The target is the PTS transporter subunit EIIA from Parvularcula.

Target sequence: MTKSLRGLIEPSRVLLDVPATCKRSVLERLADRAADSFGLPANEVHEKLQERERLGSTGVGSGIAIPHARVQVDHLQGLVMRLRQPVDFEAIDGKPVDIVFLLLAPEADNASHLKALSRVARTFRMPGVVQALRGAGDAEAAYAALVAESDQAAA

Starting binder sequence: DDDEDEEDEELIERILALAKDVDEDVYYRAAIILLKFLMSRDDGDSEDAVDALIAAVREIIEESRSQ

Computed backbone of the complex, before any changes:
């Protein structure tokens, strides 16, 4: 299994300085961008994300949220947002969220879904990756930080 | 690093086995417990930490079947 997010995200799916004022608006923007990027009905993606979030916040701490849902896609799809300002996401550590990773997975493929979540978690635990993402001047620099194999994260 | 890959893969396989044939909401509750564990882990997870993770997932699944 690949250690980095290469192949799970694309440079065009890394979005910086996204305006959002609350958790609901973050989910709406994720759904809108997923609809544009992956050819999905925005209302269906939004409903799936809200249903998932009602089972418990996907804010996993340290300013990071990983909203995830199973939708009608052919393969795993990832999308990254750095928010313009941190937003209350009811995260496990009580801290507001400024980094959001959306993961959409095919229905009926739990193994690929959990493995992708593990790849995402590993990437965000790598030293310097979150700092590099927060400090990135453009989407290309942010993308590079997210797909780097261990030795790039320290820069 | 390679040790963490093998540990993660083993945990994922155990979670998949426990969550076989569960409803989608139960699956998501198990998945987020795993995700939060993976986000917070330090070097070299203790056996106690892994046992607690597995117990939490098992409890969620058992609760869903008794309701």
């Amino acid at each position: 299994m690949t250690k980095s997010l290469r192949g799970l995200i694309e440079p065009s799916r890394v979005l910086l300085d996204v305006p959002a004022t609350c958790k609901r608006s973050v989910l709406e923007r994720l759904a809108d961008r997923a609809a544009d990027s992956f050819g999905l009905p925005a209302n269906e993606v939004h409903e799936k994300l809200q249903e998932r979030e009602r089972l418990g916040s996907t804010g996993v701490g340290s300013g990071i949220a990983i909203p995830h849902a199973r939708v009608q896609v052919d393969h795993l799809q990832g999308l990254v947002m750095r928010l313009r300002q941190p937003v209350d996401f009811e995260a496990i550590d009580g801290k507001p969220v400024d980094i959001v990773f959306l993961l959409l997975a095919p229905e009926a493929d739990n193994a690929s879904h959990l493995k992708a979540l593990s790849r995402v978690a590993r990437t965000f635990r790598m030293p310097g990756v979150v700092q590099a993402l927060r400090g990135a001047g453009d989407a290309e620099a942010a993308y590079a930080a997210l797909v780097a194999e261990s030795d790039q994260a320290a820069a | 690093d390679d040790d963490e890959d093998e540990e993660d893969e083993e945990l994922i396989e155990r979670i998949l086995a426990l969550a076989k044939d569960v409803d989608e909401d139960v699956y998501y509750r198990a998945a987020i417990i795993l995700l939060k564990f993976l986000m917070s882990r330090d070097d070299g997870d203790s056996e106690d930490a892994v046992d607690a993770l597995i117990a939490a997932v098992r409890e969620i699944i058992e609760e869903s079947r008794s309701q």

All structures and binding outcomes here are computed predictions, and none has been tested experimentally.

## Step 1: positions 24 and 31

If aspartate in place of Glu24 and phenylalanine in place of Ala31 are introduced, predicted binding is greatly impaired. Asp24 keeps the salt bridge to target Arg70 but stops packing against it. Phe31 presses against target His113, Leu114 and Leu117, while binder Tyr27 loses its contact with Leu114 and its hydrogen bond to target Asn110, suggesting that the new ring crowds it. The starting design remains the running best.

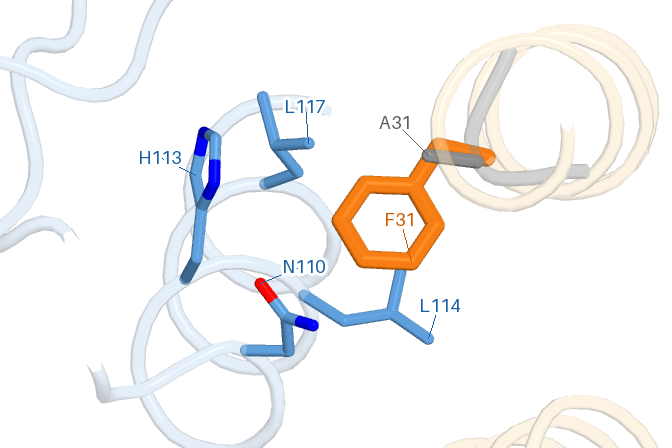
Phenylalanine (orange) in place of binder Ala31 (gray), with target Asn110, His113, Leu114 and Leu117 (blue). Here and below, any dashes link polar atoms that lie close in one sampled model; the text goes by what most predictions agree on, which may be fewer bonds.

## Step 2: positions 36 and 38

If the binder takes on glutamate in place of Lys36 and tyrosine in place of Leu38, its engagement is expected to suffer. Both positions keep their packing partners, target Ile92 and Ser118 respectively, but the backbone at 38 loses its hydrogen bond to target Arg125. Either the charge reversal or the larger ring could be responsible.

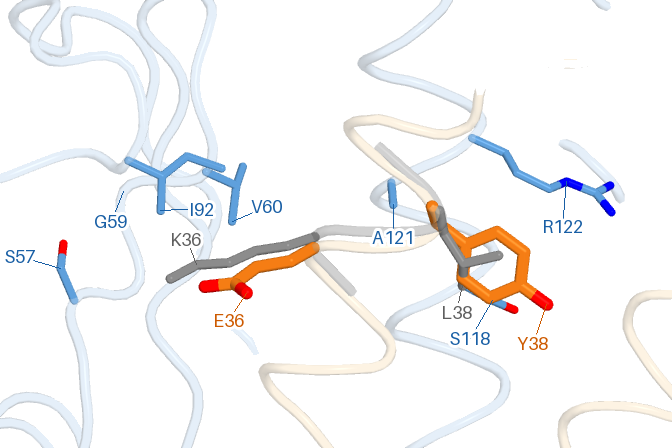
Binder replacements Tyr38 and Glu36, with target Ile92, Ser118 and Ala121.

## Step 3: positions 4 and 31

Methionine in place of Glu4 and leucine in place of Ala31 leave the predicted hold on the target looser. Uncharged Met4 gives up salt bridges to target Arg122 and Arg125. Leu31 adds packing around target His113, but binder Tyr27 again loses its hydrogen bond to target Asn110, consistent with limited room at 31.

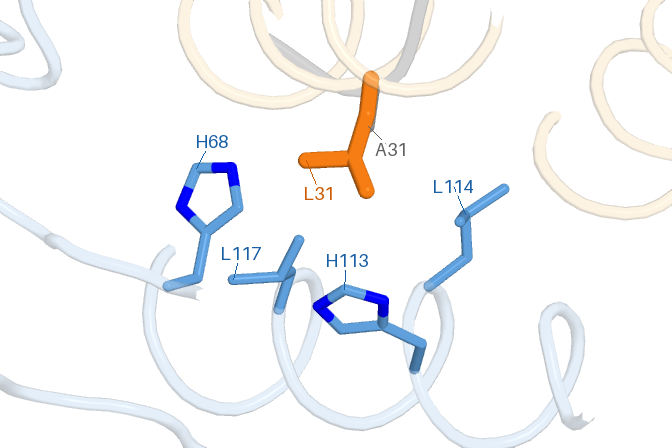
Leucine in place of binder Ala31, with target His68, His113, Leu114 and Leu117.

## Step 4: positions 25, 28 and 38

The variant with phenylalanine in place of Asp25, leucine in place of Tyr28 and proline in place of Leu38 is predicted to bind far worse. It cannot be placed reliably on the target, so its contacts are unknown. Proline may disrupt the binder's second helix, although its effect is not isolated.

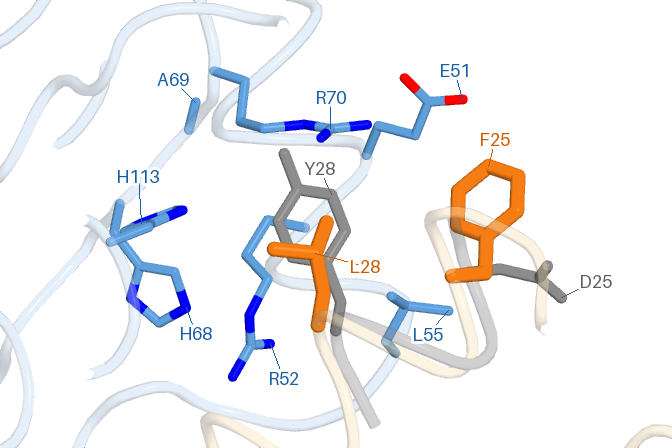
Binder replacements Leu28 and Phe25, with target Arg52, Leu55, His68 and Arg70.

## Step 5: positions 2 and 12

With tyrosine in place of Asp2 and phenylalanine in place of Ile12, the computed verdict is a large impairment. Position 2 loses its salt bridge to target Lys3. Phe12 additionally reaches target Ala111, but binder Ile15 comes away from target Leu114, so the ring may unsettle the first helix's fit.

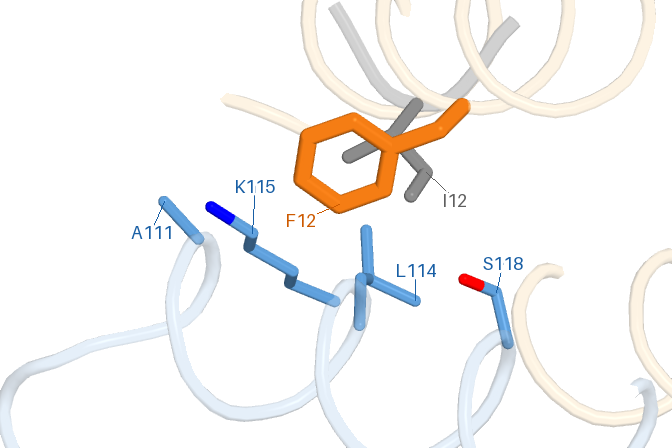
Phenylalanine in place of binder Ile12, with target Ala111, Leu114 and Lys115.

## Step 6: positions 1, 8 and 38

If the binder takes on glutamine in place of Asp1, histidine in place of Asp8 and glutamine in place of Leu38, predicted engagement weakens. Gln38 adds a hydrogen bond to target Ser118, and Gln1 has no lasting contact. His8 hydrogen-bonds to target Arg122, but that arginine's salt bridges to binder positions 4 and 8 disappear, which may outweigh the gain.

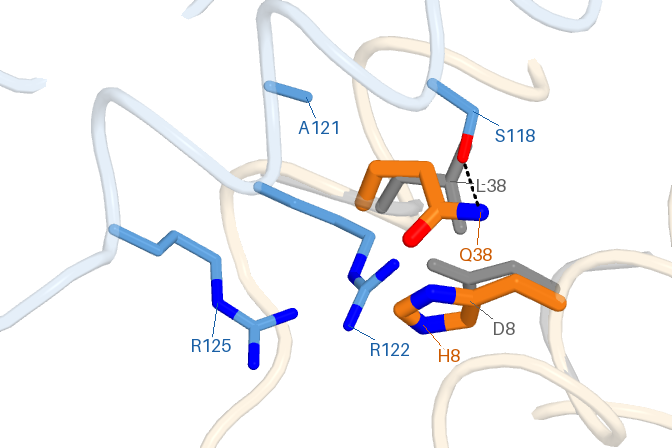
Binder replacements Gln38 and His8, with target Ser118, Arg122 and Arg125.

## Step 7: positions 1 and 5

Serine in place of Asp1 and glutamate in place of Asp5 leave the modeled hold tighter than that of the running best. Ser1 makes no stable contact. Asp5 touches target Lys3 and forms a salt bridge with target Arg122, whereas Glu5 only packs against that arginine, and binder Glu4 also loses its bridge to it. These contacts do not explain the gain. Both replacements are carried forward.

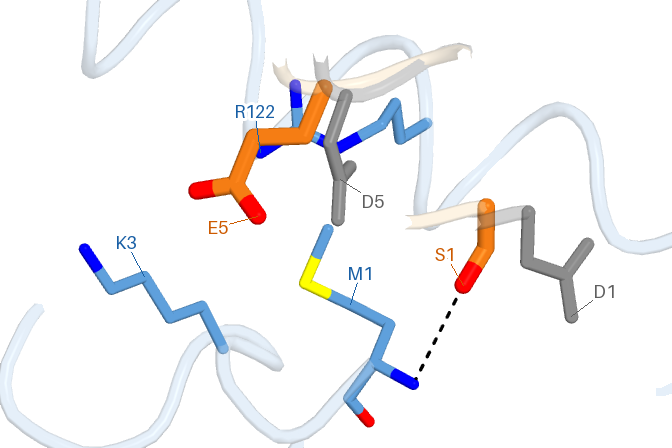
Binder replacements Glu5 and Ser1, with target Met1, Lys3 and Arg122.

## Step 8: positions 39 and 41

The variant with histidine in place of Met39 and lysine in place of Arg41 is predicted to bind far worse than the new running best. Lys41 still rests against target Arg125. His39 keeps contact with target Val60, Ala121 and Phe124, and adds Ile64 and a hydrogen bond to the Gly61 backbone. A polar ring may nonetheless suit this hydrophobic patch poorly.

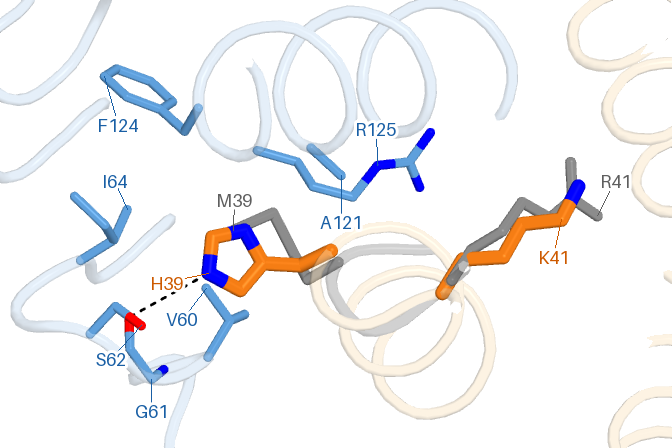
Binder replacements His39 and Lys41, with target Val60, Gly61, Phe124 and Arg125.

## Step 9: positions 1, 15 and 16

If arginine in place of Ser1, leucine in place of Ile15 and methionine in place of Leu16 are introduced, predicted binding falls sharply. Arg1 only grazes target Arg122. Positions 15 and 16 both lose target Leu114, and Met16 retains only target Ala111. Both stay hydrophobic, so side-chain shape probably matters here.

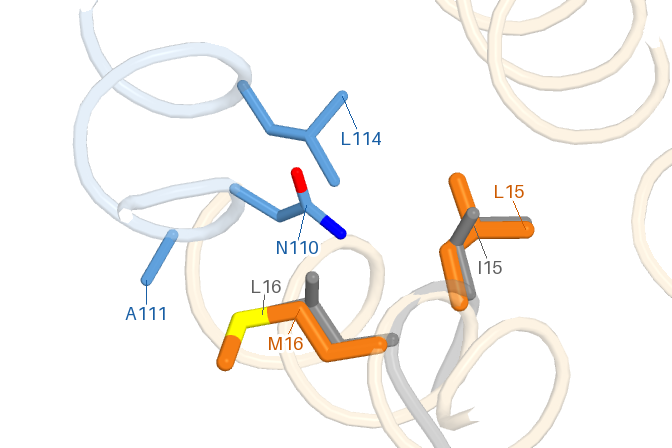
Binder replacements Met16 and Leu15, with target Asn110, Ala111 and Leu114.

## Step 10: positions 1, 13 and 27

With phenylalanine in place of Ser1, lysine in place of Glu13 and leucine in place of Tyr27, engagement is expected to be impaired. Positions 1 and 13 have little contact before or after. Tyr27 packs against target Arg70, Asn110, His113 and Leu114 and hydrogen-bonds to His113. Leucine, lacking the ring and hydroxyl, reaches only Asn110, making it the likeliest cause.

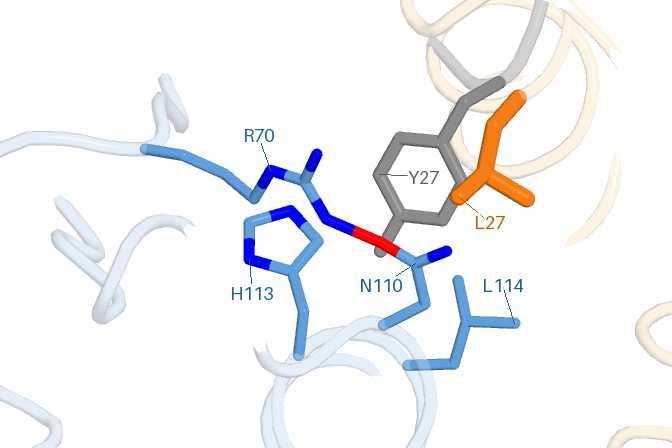
Leucine in place of binder Tyr27, with target Arg70, Asn110, His113 and Leu114.

## Step 11: positions 27, 28 and 35

Asparagine in place of Tyr27, glutamine in place of Tyr28 and arginine in place of Leu35 leave the predicted hold far looser. No dependable bound arrangement emerges. Plausible causes include losing the Tyr27 ring and putting a charge where Leu35 meets the target's hydrophobic Val60, Ile66 and Leu117.

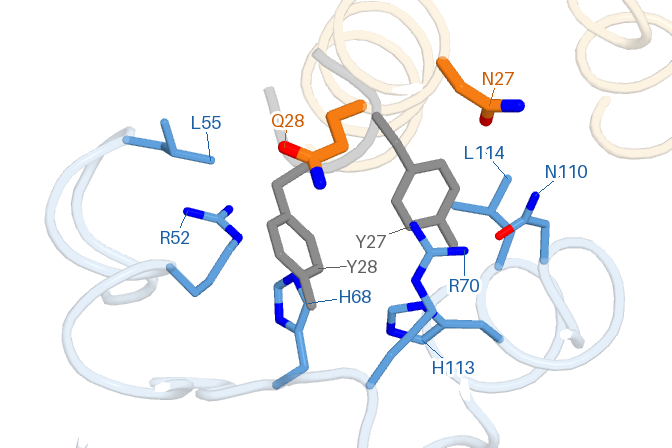
Binder replacements Gln28 and Asn27, with target Leu55, His68, Arg70 and His113.

## Step 12: positions 16 and 39

The variant with asparagine in place of Leu16 and phenylalanine in place of Met39 is predicted to bind much worse. Phe39 extends the packing to target Gly61, Ser62 and Ile64. However, polar Asn16 only brushes target Asn110, Ala111 and Leu114, and the hydrogen bond from binder Tyr27 moves from target His113 to Asn110. Lost leucine packing, added bulk at 39 or both may be responsible.

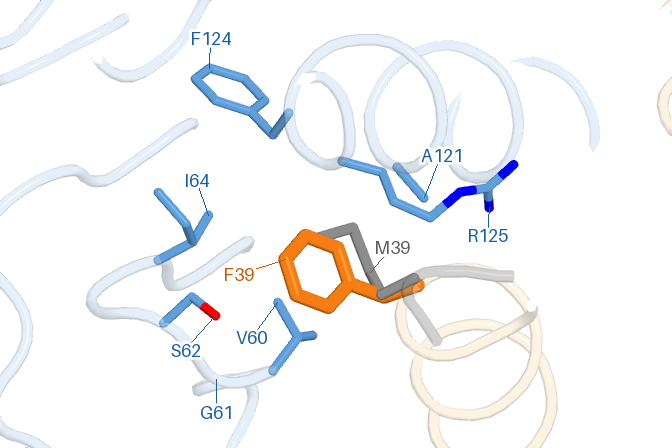
Phenylalanine in place of binder Met39, with target Val60, Gly61, Ser62, Ile64 and Phe124.

## Step 13: positions 8, 16 and 48

If leucine in place of Asp8 and alanine in place of both Leu16 and Asp48 are introduced, the computed verdict is impairment. Leu8 can neither hydrogen-bond to target Ser118 nor pair with the charge of target Arg122, although binder Glu5 takes up that salt bridge. Short Ala16 reaches only target Ala111. Position 48 has no lasting contact, so the cost probably lies at 8 or 16.

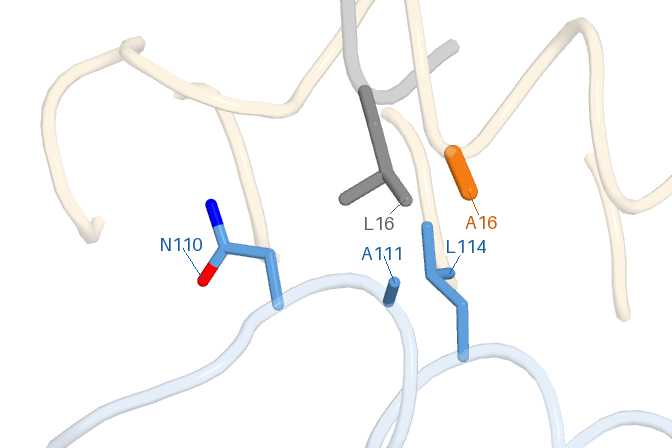
Alanine in place of binder Leu16, with target Asn110, Ala111 and Leu114.

## Step 14: positions 28, 29 and 34

If the binder takes on glutamine in place of Tyr28, lysine in place of Arg29 and phenylalanine in place of Leu34, predicted engagement is enhanced. Gln28 gives up target His68, Ala69 and Arg70, keeps Leu55, and hydrogen-bonds through its own backbone to Arg52. Lys29 newly contacts target Leu55, while Phe34 spans target Leu114 and Ser118. Binder Tyr27 and Lys36 gain hydrogen bonds to the target backbone at Asn110 and Ser57, respectively. These gains may outweigh the lost tyrosine, but no single replacement can be credited. All three are carried forward.

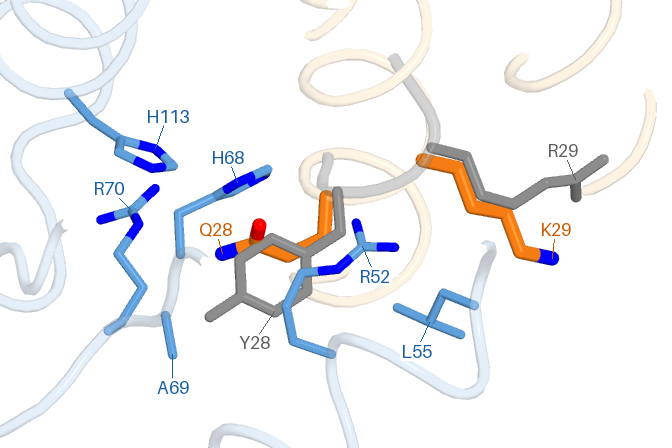
Binder replacements Gln28 and Lys29, with target Arg52, Leu55, His68 and Arg70.

## Step 15: positions 32 and 39

Leucine in place of Ile32 and alanine in place of Met39 leave the modeled hold about as it was. Leu32 keeps target Arg52 and Thr58 and adds Gly56 and Ser57. Ala39 retains target Val60 but falls short of Ala121 and Phe124. The effects may cancel, or both may be small. The running best is unchanged.

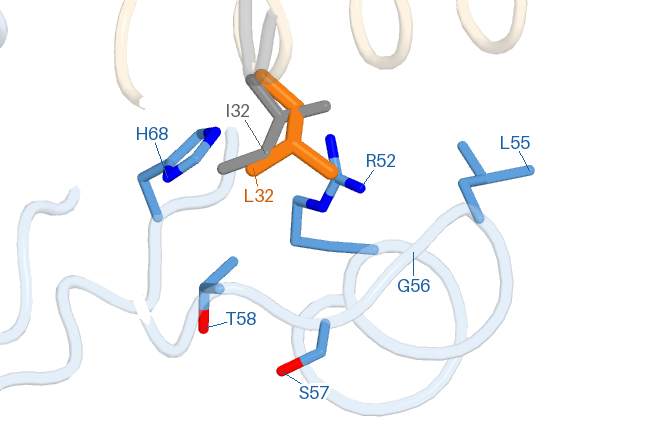
Leucine in place of binder Ile32, with target Arg52, Gly56, Ser57 and Thr58.

## Step 16: positions 39 and 41

The variant with alanine in place of Met39 and leucine in place of Arg41 is predicted to bind worse. Ala39 again reaches only target Val60, now without possible compensation from binder Leu32. Leu41 keeps its backbone hydrogen bond to target Arg125 but loses the packing. Binder Asp2 and Glu4 also lose their salt bridges to target Lys3 and Arg125, which may contribute.

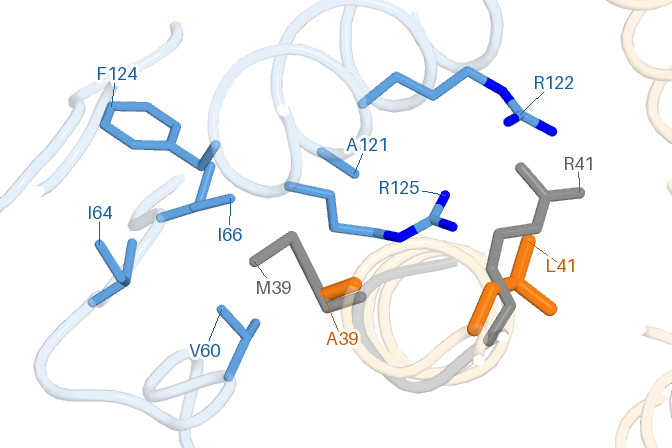
Binder replacements Ala39 and Leu41, with target Val60, Ala121, Phe124 and Arg125.

## The best design and what the predictions favor

The best design comes from step 14 and carries Ser1, Glu5, Gln28, Lys29 and Phe34. It is predicted to bind far better than the start, with a confidently modeled interface.

Final binder sequence: SDDEEEEDEELIERILALAKDVDEDVYQKAAIIFLKFLMSRDDGDSEDAVDALIAAVREIIEESRSQ

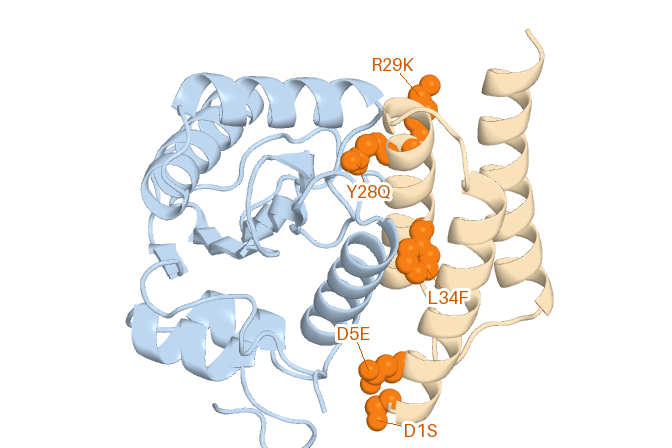
The final complex, with the target pale blue, the binder pale orange and side chains that differ from the start as orange spheres.

Because every step combines replacements, preferences at individual positions are inferences. The predictions favor closely fitted hydrophobic side chains around target Leu114, supplied by binder Ile12, Ile15, Leu16 and Phe34. Nearby, they favor Tyr27 for its packing and hydrogen bonds, and a small alanine at 31. Nonpolar binder Leu35, Leu38 and Met39 cover target Val60, Leu117 and Ala121, while Gln28, Lys29 and an aliphatic residue at 32 meet target Arg52, Leu55 and Thr58. Acidic residues at binder positions 2, 4 and 8 complement target Lys3, Arg125 and Arg122, respectively.

The predictions disfavor variants that remove those acids, enlarge positions 12 or 31, replace Leu16, Tyr27 or Leu38, or put polar or charged side chains at 35 or 39. Added contacts alone do not ensure better predicted binding, especially when existing ones are lost.